Designing a minibinder for a Rhodococcus Wbl-type protein

The target is a 4Fe-4S Wbl-type domain-containing protein from Rhodococcus.

Target sequence: MTARRSAPTVLPCSIDPQSWDIDEGSYRAGRDAQRECFQCPRLAACRAEVAKMIAAGDPPQSTIWAGVAYRHDGTAVATDRELRVYYSRVEGQRAIERGSAA

Starting binder sequence: NIIKLIIKIIILIEFFNRLNASGSITFSELEILLSIGNELYNQLQEMLSYIKKNSGDGKESEEDIKILEEAQEALEEVMIKIIILLIKEDQ

The predicted pose of the binder on its target:
Amino acid sequence: MTARRSAPTVLPCSIDPQSWDIDEGSYRAGRDAQRECFQCPRLAACRAEVAKMIAAGDPPQSTIWAGVAYRHDGTAVATDRELRVYYSRVEGQRAIERGSAA
Amino acid sequence: NIIKLIIKIIILIEFFNRLNASGSITFSELEILLSIGNELYNQLQEMLSYIKKNSGDGKESEEDIKILEEAQEALEEVMIKIIILLIKEDQ
Repeated sequence: MTARRSAPTVLPCSIDPQSWDIDEGSYRAGRDAQRECFQCPRLAACRAEVAKMIAAGDPPQSTIWAGVAYRHDGTAVATDRELRVYYSRVEGQRAIERGSAA
Repeated sequence: NIIKLIIKIIILIEFFNRLNASGSITFSELEILLSIGNELYNQLQEMLSYIKKNSGDGKESEEDIKILEEAQEALEEVMIKIIILLIKEDQ
């Protein structure tokens, strides 16, 4: 169990966490998740939390935090072009795995 | 109105690009730019929602929606850049 900082409000990322997982989602789902973060009243708090995680040597991995996508190695995806490339690889790999059955 | 909002978004983006290129943008400047960006983003979402809800006709509304959605993507890209910089400065 994790008490997520005792937040009083249920956040969209808590309701549909799969959309914030960039290794499991799609480009469109990821952009929609970023857009939810941009409109979230907790954006500044999430930003501060990410800064703490990075300072502790534990950056976000394979997820979107505070509107920013982070790769498996914890590096931020700074541009839409890089984000599209990332999702193209992930979606392609999943399609190969589904189609191979072997 | 749509044109006025788009001009404000363009001005914000150009101002951020100029400050960022200078290499000396401060945490306070980043916070101010993000606050302005967030306000414009909320106005943009309200306008899109209004047009989509009150549009009975496809053609003129569709062009307005397309223009606003293009502005949204440009603003989102700048907001992401600002957020990344703020996170770096907050470490």

All structures and binding changes here are a computational model's predictions, not measurements.

Problem: Binder Q72 grazes target R35, while binder I83 nestles among target F38, L43, R47 and V68. What does Q72R+I83V do?

Solution: Predicted affinity falls, so the starting design remains the running best. R72 finds no stable partner, and V83 loses target F38 and L43. Valine may be too short for this hydrophobic patch.

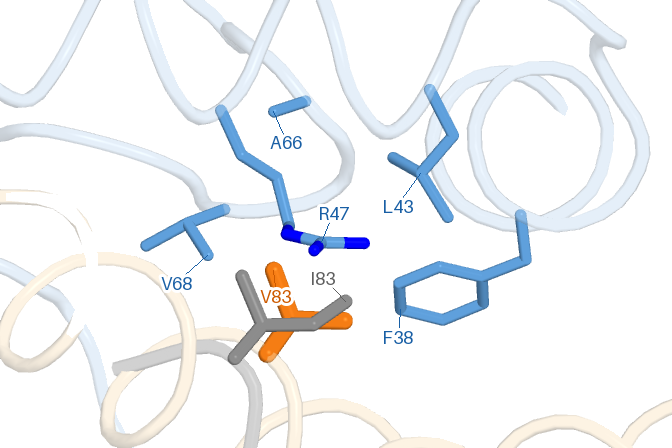
I83V beside target F38, L43, R47 and V68, with the old side chain gray, the new one orange and target residues blue. These views use one predicted model apiece and draw its polar contacts as dashes; the text goes by what most predictions agree on, which may be fewer bonds.

Problem: At the same two binder positions, how does Q72L+I83W fare?

Solution: Predicted binding is unchanged, and the variant is set aside. L72 rests against target R35. W83 trades target F38, L43 and V68 for V50, A51 and a hydrogen bond to Y70, while binder E31 loses its salt bridge. Gains and losses plausibly cancel.

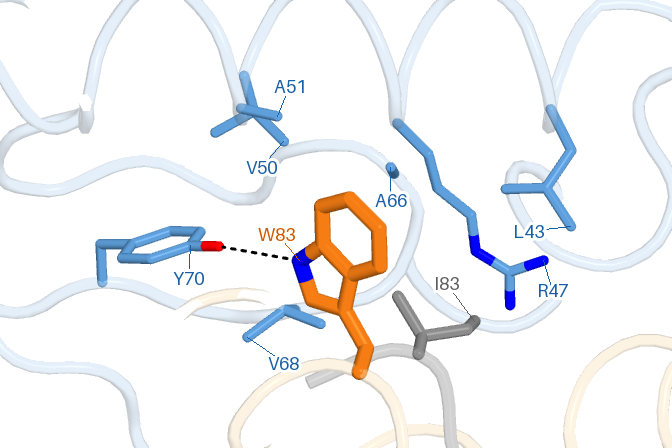
I83W among target L43, R47, V50, A51, V68 and Y70.

Problem: Binder E31 forms a salt bridge with target R47, and binder M79 lies against target F38. What follows from E31M+M79I?

Solution: Predicted binding is reduced, and neither change is kept. I79 still meets target F38, but uncharged M31 only brushes R47. The missing salt bridge is a likely cost.

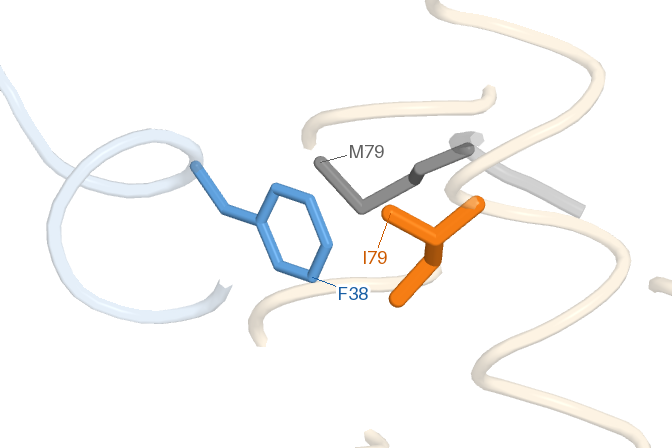
M79I next to target F38.

Problem: On the binder's second helix, N38 hardly reaches target F38, and Y41 leans on target F38 and Q39. What about N38Q+Y41H?

Solution: Predicted affinity rises, making this the running best. Q38 hydrogen-bonds to the backbone of target F38 and contacts L43, while H41 adds target R35 to the tyrosine's partners. Glutamine's extra length probably brings its amide within reach of the backbone, though either change could be responsible.

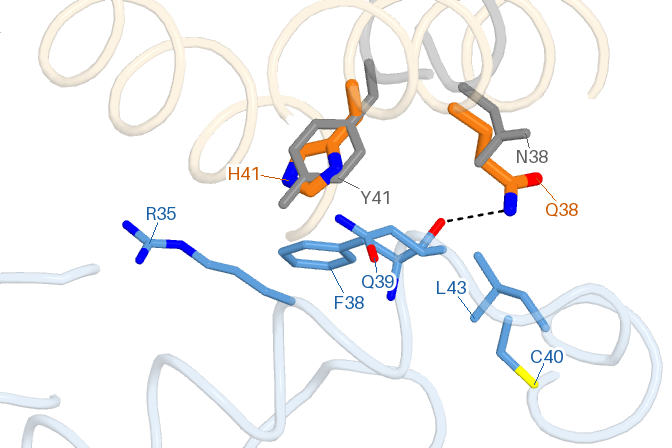
N38Q and Y41H with target R35, F38, Q39 and L43.

Problem: Binder E76 pairs with target R31 and R35 and touches F38. Binder I87 sits against target R47, V50 and A51. How does E76L+I87M compare?

Solution: The variant is dropped because predicted affinity falls. M87 extends to target I54, but L76 keeps only nonpolar contact with R35 and F38. Removing an acid beside these arginines probably outweighs the added reach.

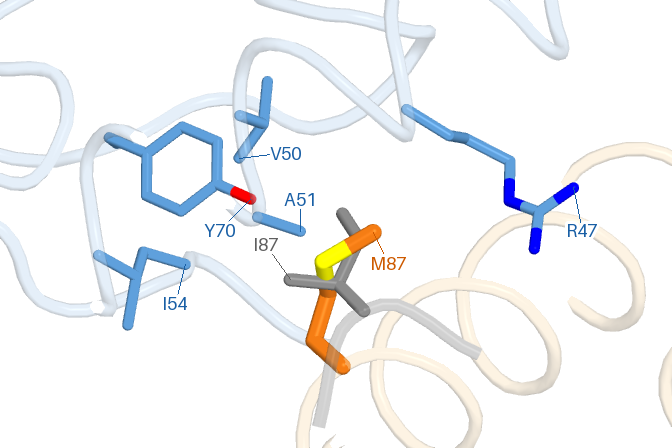
I87M near target R47, V50, A51 and I54.

Problem: Binder L34 contacts target L43 and R47, and binder Q38 bonds to the backbone of target F38. What is the effect of L34A+Q38H?

Solution: Predicted binding holds level, and the running best stands. A34 loses touch with the target, but H38 preserves the backbone bond and adds target Q39, which may compensate.

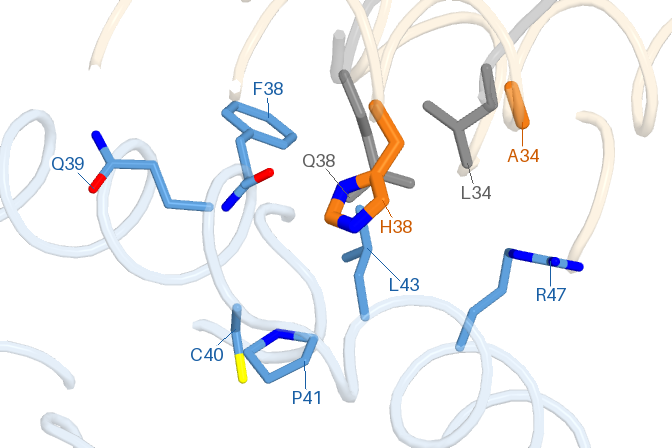
L34A and Q38H with target F38, Q39, L43 and R47.

Problem: Binder E76 bridges target R31 and R35, and binder D90 touches target A51. What happens with E76D+D90E?

Solution: Predicted binding is improved, and both changes carry forward. D76 keeps the salt bridge to target R35 and the contact with F38, though not the bridge to R31. The longer E90 reaches target R47, and that new charge pair plausibly contributes.

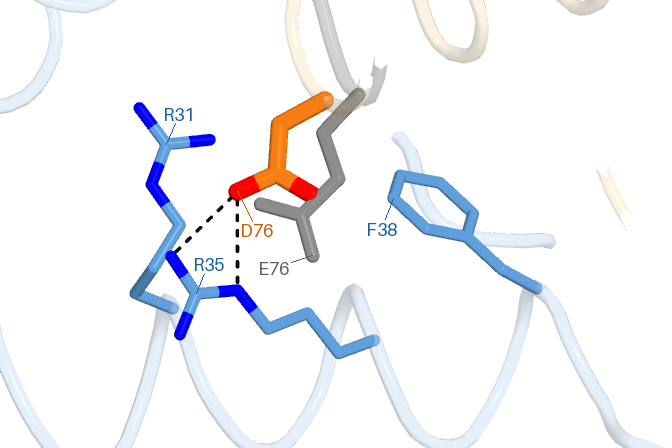
E76D beside target R31, R35 and F38.

Problem: Binder F27 skims target R47, and the binder's terminal Q91 rests on target A51 and I54. Where does F27N+Q91W lead?

Solution: Predicted affinity falls sharply, and the variant is discarded. N27 has no lasting contact, and W91 retains only target A51. The bulky ring may fit poorly, but these modest contact losses hardly explain so large a drop.

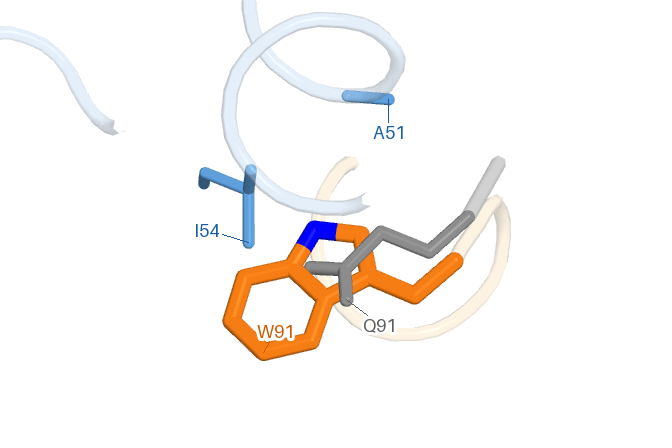
Q91W near target A51 and I54.

Problem: Binder L34 now touches target L43, while binder D76 meets target R35 and F38. What does L34W+D76E do?

Solution: Predicted binding is reduced, so the running best stays. W34 adds target F38 and E76 regains the bridge to R31, yet binder I83 loses target L43 and binder E77 loses a backbone bond to target D80. The larger side chains may displace their neighbours.

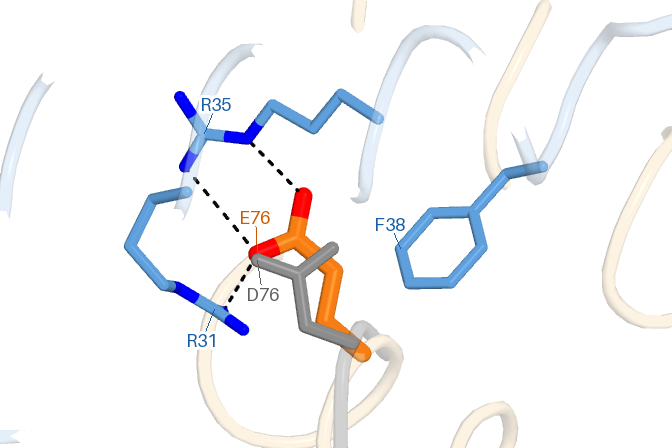
D76E with target R31, R35 and F38.

Problem: Binder I7, in the first helix, has no regular target contact, and binder D76 pairs with target R35. How does I7M+D76E fare?

Solution: Predicted affinity falls, and both changes are dropped. M7 also stays clear of the target. E76 again reaches target R31, while binder E77 slips off target T79. This hints that aspartate suits position 76 better, although M7 could act through the binder's fold.

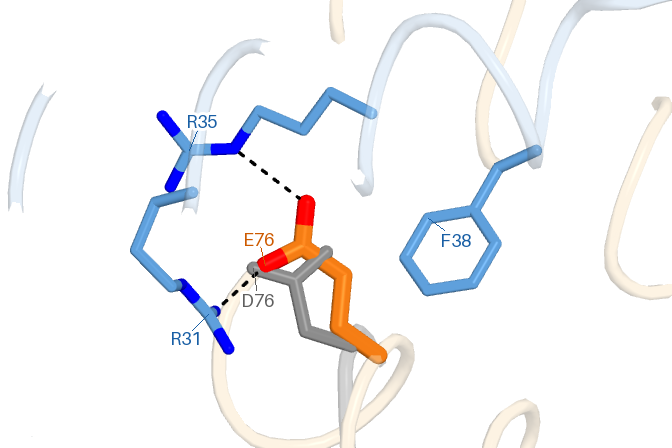
D76E facing target R31, R35 and F38.

Problem: Binder L34 lies on target L43, and binder Q45 just reaches target Q39. What comes of L34A+Q45N?

Solution: Predicted binding is reduced, leaving the running best in place. N45 settles against target Q39, but A34 makes no stable contact, and binder E77 loses target T79 and D80. Since L34A was tolerated alongside Q38H, its effect may depend on context.

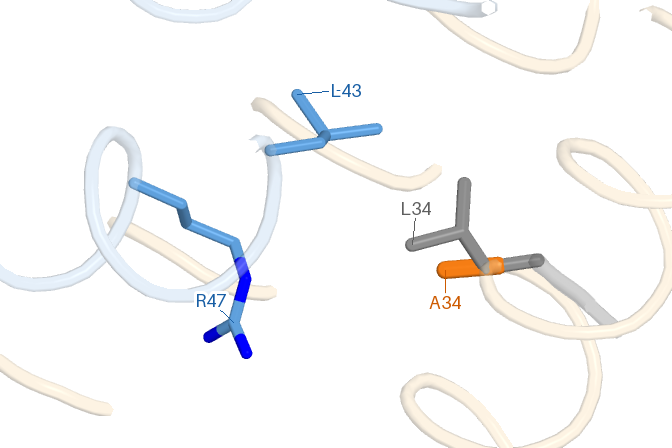
L34A near target L43 and R47.

Problem: Binder D76 meets target R35 and F38, and binder Q91 meets target A51 and I54. What about D76E+Q91N?

Solution: Predicted affinity falls steeply, and the variant is rejected. E76 reaches target R31 as before, but the shorter N91 only grazes target A51, I54 and A55. The other D76E variants cost less, which suggests that losing Q91 adds to the damage.

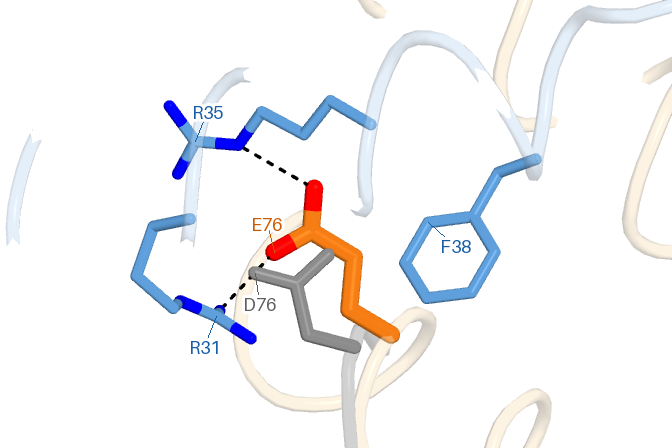
D76E alongside target R31, R35 and F38.

Problem: Binder I87 contacts target R47, V50 and A51, close to where binder Q91 meets target A51 and I54. What does I87L+Q91V bring?

Solution: Predicted binding is greatly reduced, so neither change survives. L87 keeps the same partners, and V91 even adds target A55, so the contacts do not explain the result. Every replacement of Q91 has come with a large predicted loss, though none was tested alone.

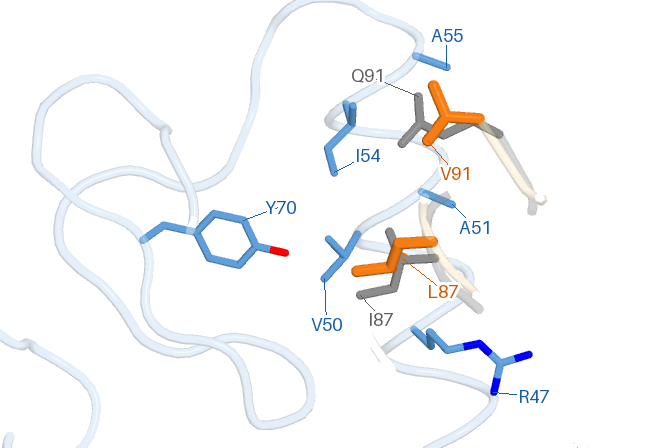
I87L and Q91V with target R47, V50, A51, I54 and A55.

Problem: Binder E73 lightly touches target R35 and R84. Binder E77 contacts target T79 and bonds to the backbone of D80. How does E73D+E77F compare?

Solution: Predicted affinity rises, and this becomes the running best. D73 forms salt bridges with target R31 and R35, while F77 spreads across target R31, T79, D80 and L83. Both may help, as the ring covers more surface and removes a negative charge near target D80.

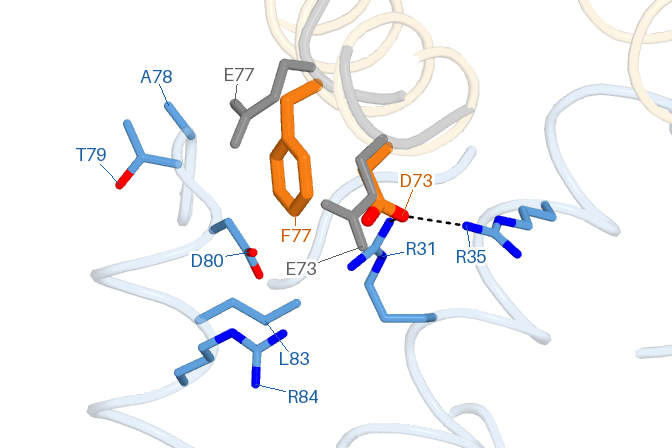
E73D and E77F among target R31, R35, T79, D80 and L83.

Problem: Binder I10 makes no consistent target contact, while binder Q72 touches and hydrogen-bonds to target R35. What follows from I10R+Q72R?

Solution: Predicted binding is improved, and the pair joins the running best. R10 stays off the target, and R72 lies against target R35 despite their like charges. The contacts offer no explanation, though an effect of R10 on the binder itself is possible.

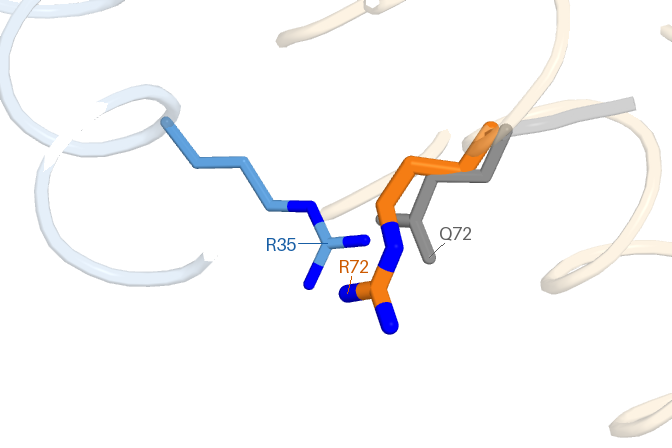
Q72R next to target R35.

Problem: Binder E31 pairs with target R47, and binder F77 covers target R31, T79, D80 and L83. What is the effect of E31I+F77L?

Solution: Predicted affinity falls a long way, and the variant is dropped. I31 only skims target R47, and L77 scarcely reaches target D80. Losing both the salt bridge and the broad ring contact is the likely cause.

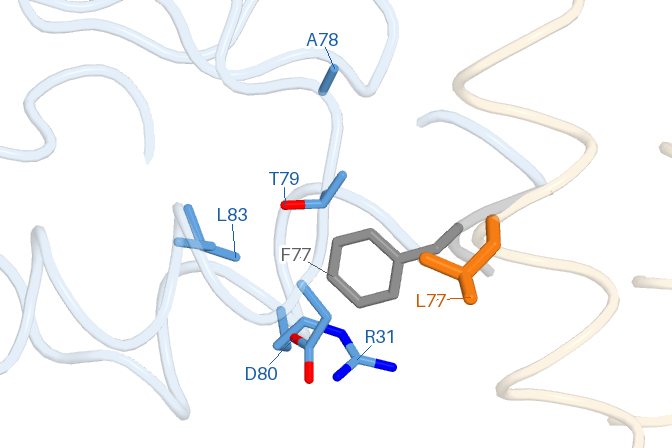
F77L with target R31, T79, D80 and L83.

Problem: Binder Q45 brushes target R35 and Q39, and binder R72 rests on target R35. What happens with Q45R+R72Q?

Solution: Predicted binding is essentially unchanged, so the running best is retained. R45 hydrogen-bonds to target Q39, and Q72 recovers its bond to R35. Arginine therefore seems dispensable at binder position 72, unless R45 masks its loss.

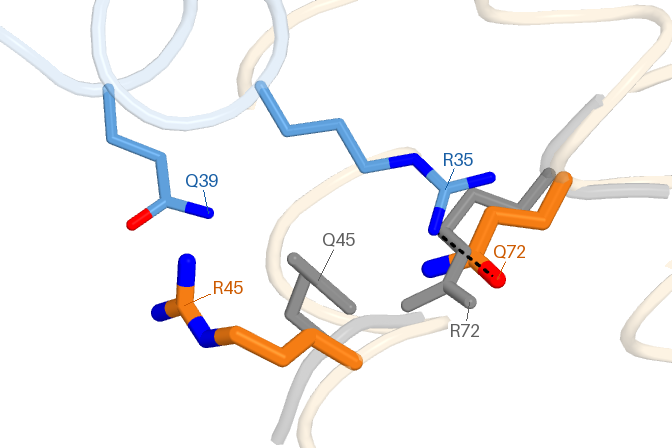
Q45R and R72Q beside target R35 and Q39.

Problem: Binder F77 spans target R31, T79, D80 and L83, while binder L86 leans on target R47. How does F77L+L86W fare?

Solution: Predicted binding is severely reduced, and both changes are discarded. L77 holds only target D80. W86 adds target A48, but binder I83, I87 and E90 lose their packing against R47, perhaps through crowding. With both F77L variants faring so poorly, the aromatic ring looks important.

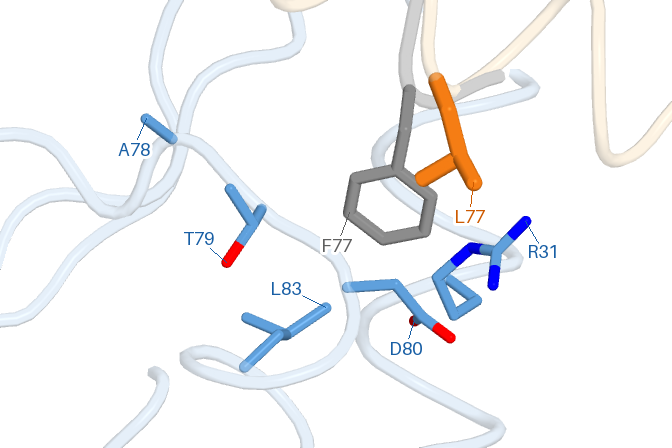
F77L near target R31, T79, D80 and L83.

Problem: Binder F27 faintly contacts target R47, as binder N42 does target Q39. What does F27Y+N42E do?

Solution: Predicted affinity stays about the same, and the variant is not adopted. The Y27 hydroxyl can now hydrogen-bond to target R47, while E42 remains marginal. That arginine already has acidic partners, so another bond may add little.

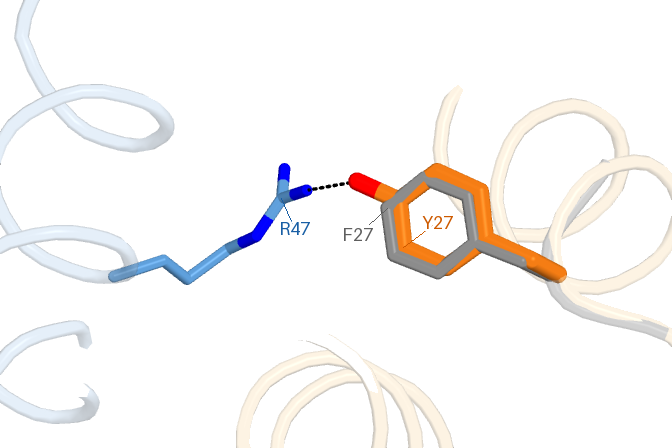
F27Y beside target R47.

The overall best design carries I10R+N38Q+Y41H+Q72R+E73D+D76 in place of E76, together with E77F+D90E. Its predicted binding is far better than the starting design's, and its interface is modelled with confidence.

Final binder sequence: NIIKLIIKIRILIEFFNRLNASGSITFSELEILLSIGQELHNQLQEMLSYIKKNSGDGKESEEDIKILEEARDALDFVMIKIIILLIKEEQ

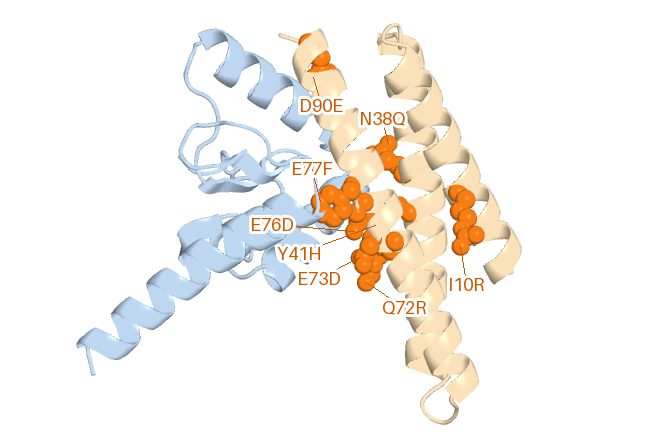
The final complex, with the target pale blue, the binder pale orange and side chains that differ from the start shown as orange spheres.

The predictions favor a hydrophobic core flanked by acids that meet the target's arginines. On the binder's third helix, M79, I80, I83, I84, L86 and I87 cover a target surface that includes F38, L43, R47, V50, A51 and V68. Binder D73 and D76 pair with target R31 and R35, while binder E31 and E90 pair with target R47.

Around that core, the favored binder has an aromatic ring at 77 for target R31, T79, D80 and L83, a side chain at 38 that can bond to the backbone of target F38, histidine at 41 beside target R35 and F38, and glutamine at 91 against target A51 and I54.

Because changes came in pairs, individual preferences remain inferences. Still, the predictions argue against replacing the acids at binder positions 31 and 76 with nonpolar residues, lengthening D76, shrinking F77 or I83, or replacing Q91. Tryptophan brings no predicted gain in any variant that carries it, and extra contacts alone do not guarantee higher predicted affinity.